The target is a cellulose binding domain-containing protein from Pseudonocardiaceae, possibly a single domain of it.

Target sequence (residues cited without a prefix): MATARVTSSWQGGFQADVTVTNTGTARLNGWTVTWAKSGDQTINSLWNGRLTQTGTSVSVDDVGWNGTLAPGASGSFGYTASGATSTPELTCRVR

Starting antibody Fv (heavy chain H: and light chain L:, each numbered sequentially): VH: EVKLEESGGGLVQPGGSMKLSCVASGFEVEYVPINWVRQSPEKGLDWVAEIRQGVNGPVTHYAESVKGRFTISRDDSKNSVYLQMNNLRPEDTGIYYCTPKLGDLYYWGQGTLVTVSA VL: DVVMTQTPLSLPVSLGDQASISCRSSQSLDFNGVPYGLHWFLQKPGQSPKLLIYKGSNRASGVPERFSGSGSGTDFTLKISRVEAEDLGVYFCSQDLNFRWTFGGGTKLEIK

This is the structural model for those sequences.
Amino acid sequence: MATARVTSSWQGGFQADVTVTNTGTARLNGWTVTWAKSGDQTINSLWNGRLTQTGTSVSVDDVGWNGTLAPGASGSFGYTASGATSTPELTCRVR
Amino acid sequence: EVKLEESGGGLVQPGGSMKLSCVASGFEVEYVPINWVRQSPEKGLDWVAEIRQGVNGPVTHYAESVKGRFTISRDDSKNSVYLQMNNLRPEDTGIYYCTPKLGDLYYWGQGTLVTVSA
Amino acid sequence: DVVMTQTPLSLPVSLGDQASISCRSSQSLDFNGVPYGLHWFLQKPGQSPKLLIYKGSNRASGVPERFSGSGSGTDFTLKISRVEAEDLGVYFCSQDLNFRWTFGGGTKLEIK
Repeated sequence: MATARVTSSWQGGFQADVTVTNTGTARLNGWTVTWAKSGDQTINSLWNGRLTQTGTSVSVDDVGWNGTLAPGASGSFGYTASGATSTPELTCRVR
Repeated sequence: EVKLEESGGGLVQPGGSMKLSCVASGFEVEYVPINWVRQSPEKGLDWVAEIRQGVNGPVTHYAESVKGRFTISRDDSKNSVYLQMNNLRPEDTGIYYCTPKLGDLYYWGQGTLVTVSA
Repeated sequence: DVVMTQTPLSLPVSLGDQASISCRSSQSLDFNGVPYGLHWFLQKPGQSPKLLIYKGSNRASGVPERFSGSGSGTDFTLKISRVEAEDLGVYFCSQDLNFRWTFGGGTKLEIK
């Protein structure tokens, strides 16, 4: 389960945190979060994740230390973007 | 286990230069925001610079008091972060800490002492 | 820059007392009611700072439950319910919003 929250905003941009929570009963050994950018957003920086972009598709993999999640535990990454402040609909895949 | 080892500090005259190093283990410096913060008895804790992941290479930020004189950089192959300090002033004296932020958690090294004095 | 003001500068206590440290910011730190960038650190004598609290009220791993952070907007408080000897040192608040990290002046917790 992945949830995005805007944590700060300024003129022309914003910062968001994405939290990945293991809502299952088994340990996770990694995660990938994907979403589609809105047409006017540009991701400027991203930390605590391995960013891959293809067209409007954004994919973020864990970086190891934040990817091993016991049941109920969470990992996170953050990013900044230009454009209108918004939180996307996220898809989360686990390993 | 996060480990940080700062080095490169010492005594330098005003106007001089010095380069600090921070060798990290337990995480990859490429993906984590990393700061230099300094501490002195007169000024307390004083943020100096930050390097973080960007889409087109690393993104850096500097405190106004060091902008134009200090350069933060990193070498991902050595898992290290650097602070090049030029035109040093007595007010730059302090213990310099390497401080990465992993998620919501800040970590601190043991620091390296920089003394700027005639 | 966002100025962080801590009070008191020195807080003498007896072991077992409750301690309360105040931190005030020159601008609101909240986004949607959450002070995302507010941190508290403890620096014990001879050591580097160590994170206690993030996002205003969340304890870092291994931090005892006797530490609690509260507040929102511009006013924040760190409480220690029963001070122990290992709690002595200097406490700092900080904020890291908008790519500018600023610190309070510190509060020294010491024995009466």

Every structure and binding effect described here is a computed prediction, not a measurement.

Problem: What does H:Y31L + H:V55I + L:F31I + L:K55Y do? H:Tyr31 hydrogen-bonds with the target's Asn48 and Arg50 and lies against Val63. H:Val55 meets Ile43 and Asn44, L:Phe31 covers Val6, Thr7 and Ser8, and L:Lys55 has no lasting contact.

Solution: The predicted effect is negative, and the variant finds no reliable binding position. Losing two aromatic rings may be costly, but no change is tested separately.

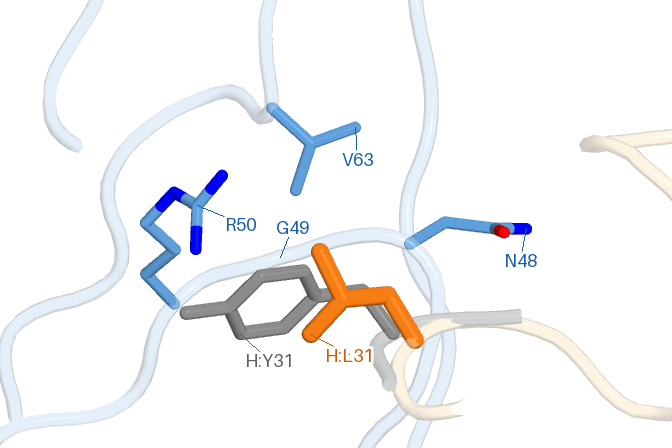
H:Y31L near Asn48, Arg50 and Val63, with the old side chain gray, the new one orange and target residues blue. Only one of the repeated predictions is pictured each time, with dashes for its possible hydrogen bonds; the text goes by what most predictions agree on, which may be fewer bonds.

Problem: How does H:G54N + H:N56E + H:K101R + H:Y106H fare? H:Gly54 grazes Asn44 and Ser45, H:Lys101 brushes Asn48, and the other two make no consistent contact.

Solution: The modelled interaction is essentially unchanged. H:Asn54 bonds to the Ser45 backbone and L:Lys55 pairs with Asp17, but H:Gln53 loses Leu46 and Gly49, and L:Asn98 loses Ser8. Gains and losses may cancel.

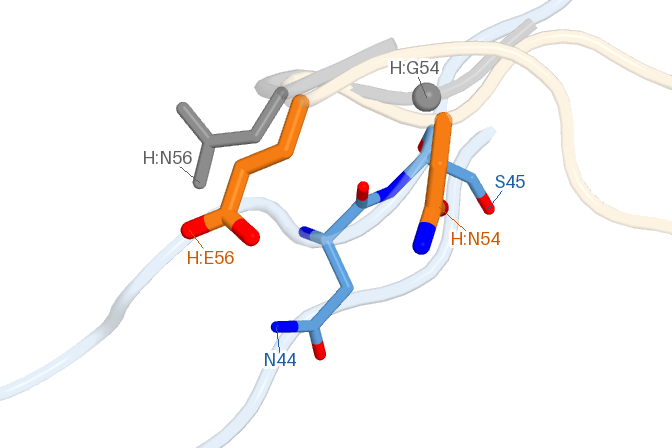
H:G54N + H:N56E with Asn44 and Ser45.

Problem: L:Tyr36 rests against Thr7. What follows from L:Y36R?

Solution: The change is predicted to be tolerated, with no gain. Arginine keeps the Thr7 contact, though its positive charge sits near Arg5. This position apparently does not require a ring.

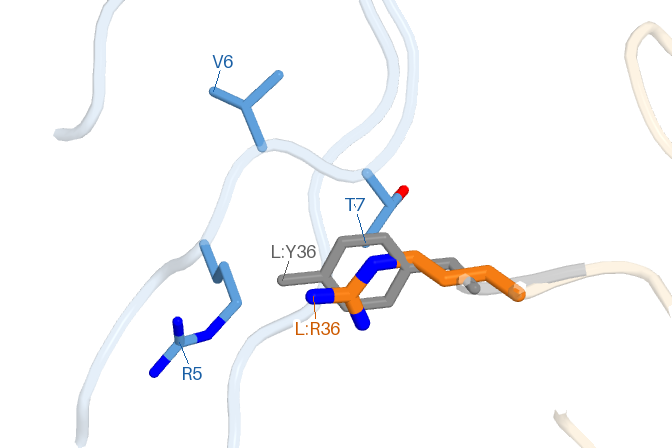
L:Y36R beside Arg5, Val6 and Thr7.

Problem: H:Gln53 leans on Leu46 and hydrogen-bonds to the Gly49 backbone. What happens with H:Q53V?

Solution: The predicted effect is neutral. H:Val53 bonds through its own backbone to Ser45 and Leu46, suggesting that the glutamine side chain is dispensable.

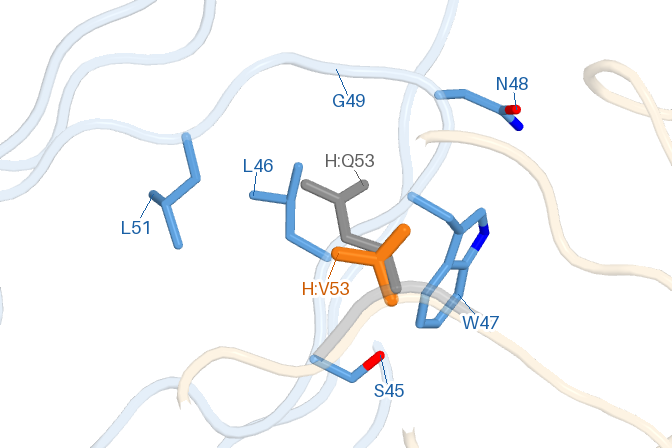
H:Q53V with Ser45, Leu46 and Gly49.

Problem: What does L:F31D do to the ring's contact with Val6, Thr7 and Ser8?

Solution: The modelled interaction gets weaker, and no dependable binding arrangement emerges. A short, charged side chain probably cannot cover this strand as a broad ring does.

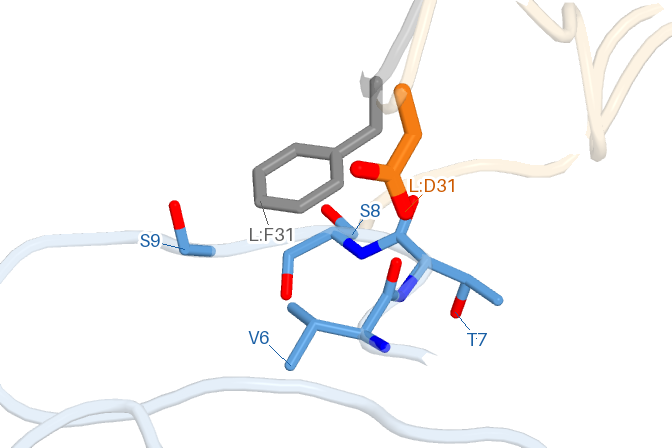
L:F31D near Val6 through Ser9, with the variant overlaid on the earlier design's pose.

Problem: What does H:G54N do alone, where glycine lightly touches Asn44 and Ser45?

Solution: It is predicted to be damaging, leaving the antibody's placement uncertain. This tight spot may favor glycine's size or flexibility. The same change was tolerated with three companions, so its effect seems to depend on context.

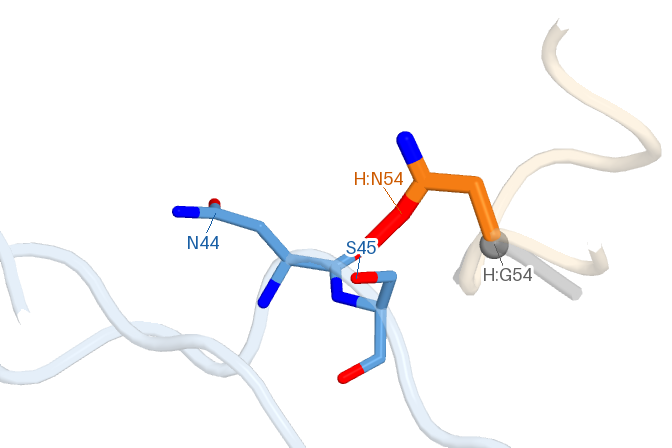
H:G54N beside Asn44 and Ser45.

Problem: L:Gly37 has no lasting contact with the target. What comes of L:G37H?

Solution: The change is predicted to be advantageous, and this variant becomes the running best. Histidine hydrogen-bonds to the Thr7 backbone. L:Lys55 gains a salt bridge with Asp17 and L:Phe99 meets Gln15, while L:Asn98 loses its bond to Ser8. The polar ring likely helps by reaching a backbone group that glycine leaves unused.

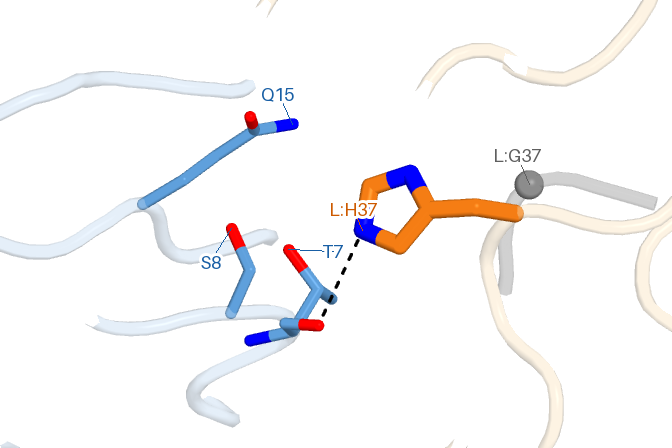
L:G37H with Thr7, Ser8 and Gln15.

Problem: H:Asp104 lies near another negative charge, the target's Asp17. How does H:D104E compare with the running best?

Solution: The modelled interaction stays about level. Glutamate is longer but equally negative and remains near Asp17, so any repulsion presumably persists.

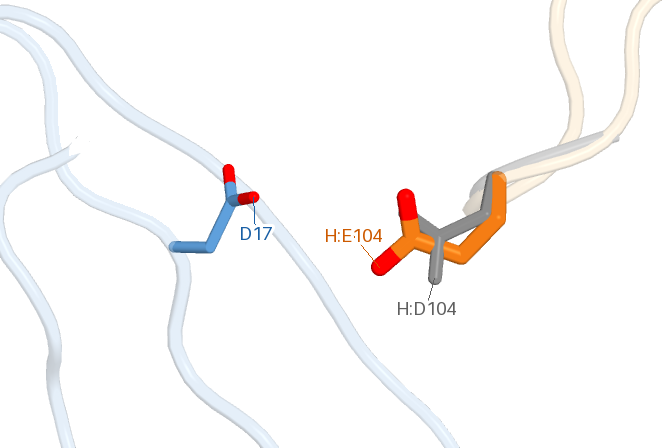
H:D104E near Asp17.

Problem: In the running best, H:Gln53 bonds with Ser45, Leu46 and Gly49 and rests on Leu46. What about H:Q53D?

Solution: The predicted effect is positive, and the change joins L:G37H in the running best. H:Asp53 keeps only its backbone bond to Ser45, so the contacts do not explain the gain. Shortness alone seems insufficient, since valine brought no benefit in the starting design.

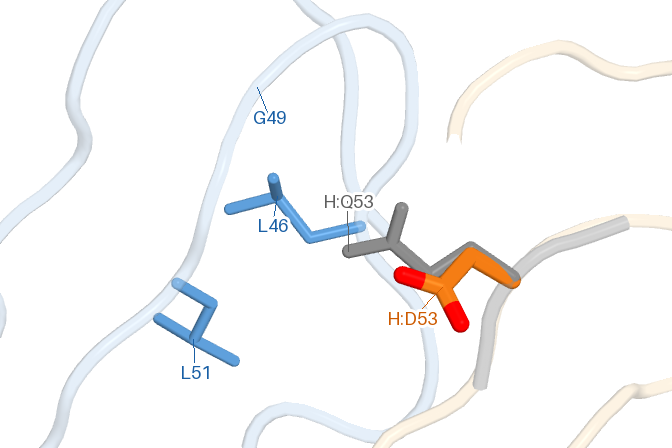
H:Q53D with Leu46, Gly49 and Leu51.

Problem: L:His37 hydrogen-bonds to the Thr7 backbone. What is the effect of L:H37F?

Solution: The modelled interaction gets much weaker. Phenylalanine touches Thr7 but cannot make that bond. The salt bridge from L:Lys55 to Asp17 also disappears, although L:Asn98 regains Ser8. Histidine's value thus probably lies in its polar nitrogens rather than in bulk alone.

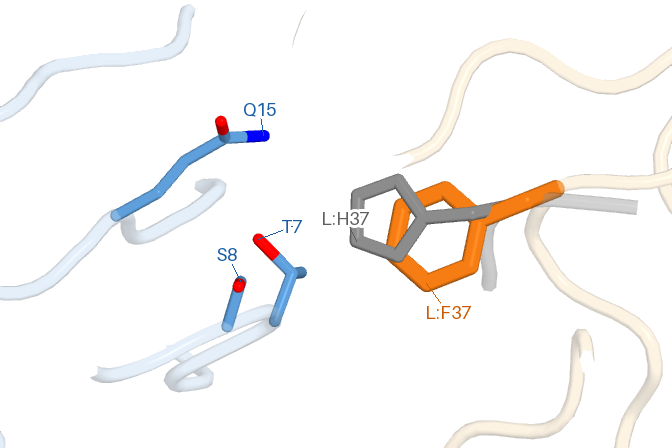
L:H37F with Thr7, Ser8 and Gln15.

Problem: H:Tyr31 pairs backbones with Asn48 and lies against Arg50 and Val63. How does H:Y31H fare?

Solution: It is predicted to be damaging. Histidine retains the same contacts, so the cause is not evident. Its smaller, more polar ring may cover Arg50 and Val63 less well.

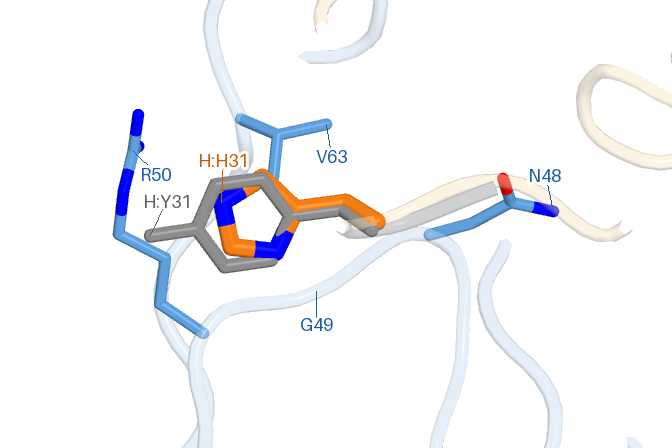
H:Y31H with Asn48, Arg50 and Val63.

Problem: What results from L:D30S + L:F31Y + L:Y36F + L:G56A? L:Phe31 covers Val6 through Ser8 and L:Tyr36 meets Thr7, while L:Asp30 and L:Gly56 have no regular target partner.

Solution: The modelled interaction gets stronger, and all four changes enter the running best. L:Tyr31 extends its reach to Ser9, L:Phe36 adds Arg5, and L:His37 now also nestles against Thr7. L:Ser30 and L:Ala56 still make no consistent contact. Broader coverage of the strand is a plausible reason, but no single change can be credited.

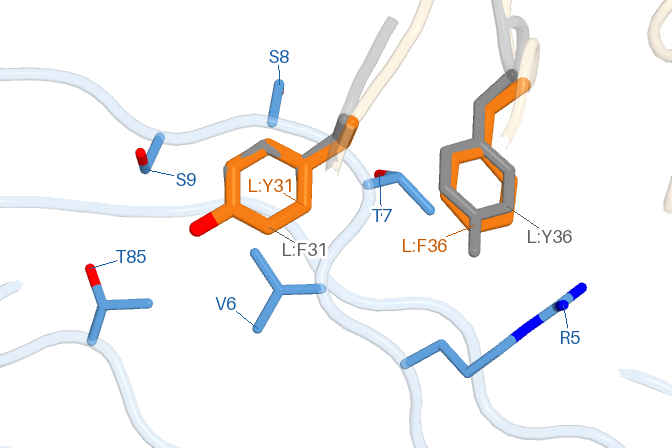
L:F31Y + L:Y36F along Arg5 through Ser9.

Problem: In the running best, H:Tyr31 bonds with Asn48 and Arg50 and lies against Arg50 and Val63. What does H:Y31F do?

Solution: The change is predicted to be tolerated, without improvement. Phenylalanine keeps the packing and the Asn48 backbone bond, while the bond to Arg50 and the L:Lys55 salt bridge are lost. Given the histidine result, the six-membered ring seems to matter more than the hydroxyl.

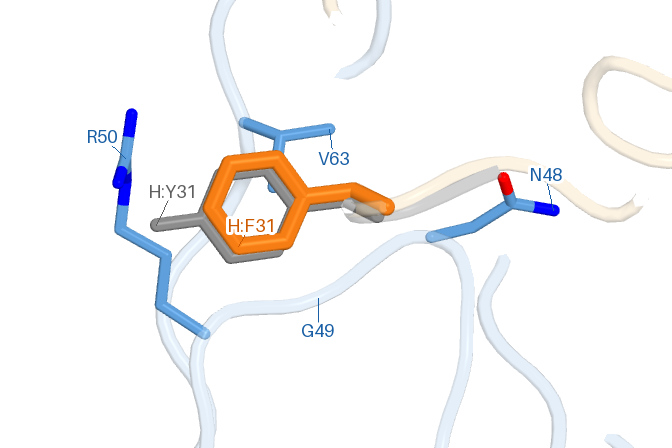
H:Y31F with Asn48, Arg50 and Val63.

Problem: L:Leu97 only skims Ser8. What happens with L:L97H?

Solution: The predicted effect is negative. Histidine skims Ser8 too, so target contacts offer no explanation. Leucine may help shape the antibody's own loop.

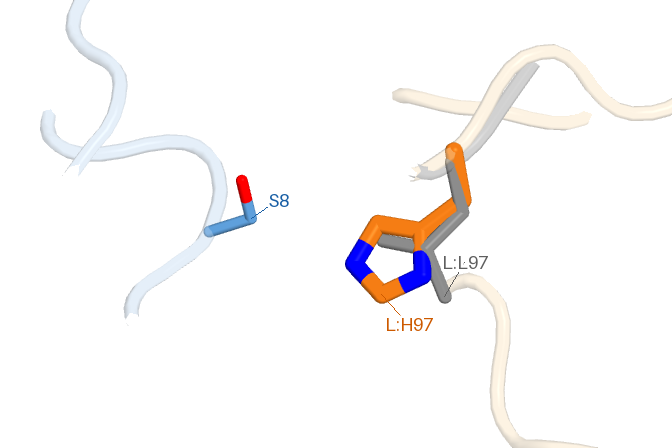
L:L97H beside Ser8.

Problem: How does H:F27L + H:V32F + H:G54E + H:L102Y fare? H:Val32 and H:Leu102 sit against Trp65, H:Phe27 brushes it, and H:Gly54 grazes Asn44 and Ser45.

Solution: The variant is predicted to be severely damaging and has no reliable placement on the target. Two new rings may crowd Trp65, and glutamate may fit poorly in glycine's place, but these possibilities cannot be separated.

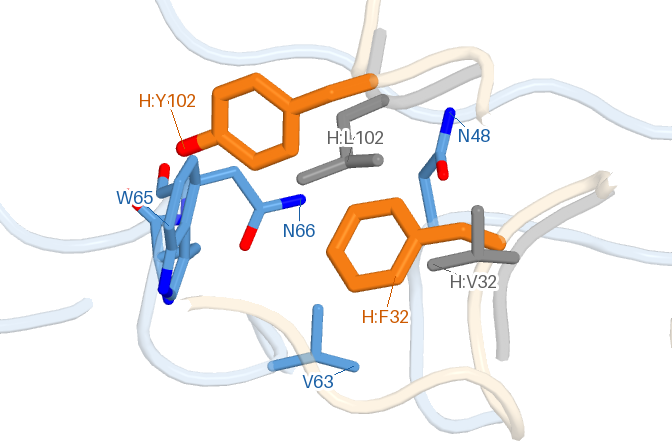
H:L102Y + H:V32F with Val63, Trp65 and Asn66.

The best design overall carries H:Q53D + L:D30S + L:F31Y + L:Y36F + L:G37H + L:G56A. It is predicted to bind far better than the start, with moderate confidence in the modelled interface.

Final sequence: VH: EVKLEESGGGLVQPGGSMKLSCVASGFEVEYVPINWVRQSPEKGLDWVAEIRDGVNGPVTHYAESVKGRFTISRDDSKNSVYLQMNNLRPEDTGIYYCTPKLGDLYYWGQGTLVTVSA VL: DVVMTQTPLSLPVSLGDQASISCRSSQSLSYNGVPFHLHWFLQKPGQSPKLLIYKASNRASGVPERFSGSGSGTDFTLKISRVEAEDLGVYFCSQDLNFRWTFGGGTKLEIK

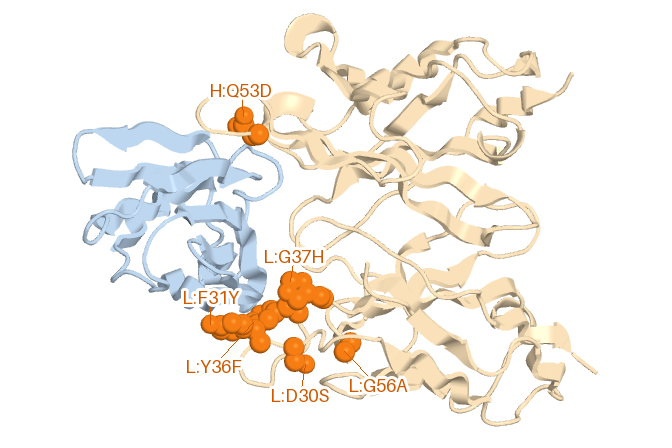
The final complex, with the target pale blue, the binder pale orange and side chains that differ from the start as orange spheres.

What does this target want from a binder? Along its strand from Arg5 to Ser9, the predictions favor aromatic cover from L:Tyr31 and L:Phe36, although position L:36 also accepts arginine. They favor a hydrogen-bonding side chain, L:His37, at the Thr7 backbone. Nearby, L:Phe99 meets Gln15 and Thr80, and L:Lys55 forms a salt bridge with Asp17 that appears dispensable.

On the heavy chain, the predictions favor tyrosine or phenylalanine at H:31 against Arg50 and Val63, and aspartate at H:53 beside Ser45. The best design also keeps H:Glu28 paired with Arg50, H:Pro33 and H:Arg52 on Trp47, H:Val55 on Ile43 and Asn44, and H:Val32 and H:Leu102 on Trp65, though none of these is tested alone.

The predictions argue against aspartate at L:31, phenylalanine at L:37, histidine at H:31 or L:97, and replacing H:Gly54 with asparagine by itself. More tentatively, they discourage extra bulk around Trp65.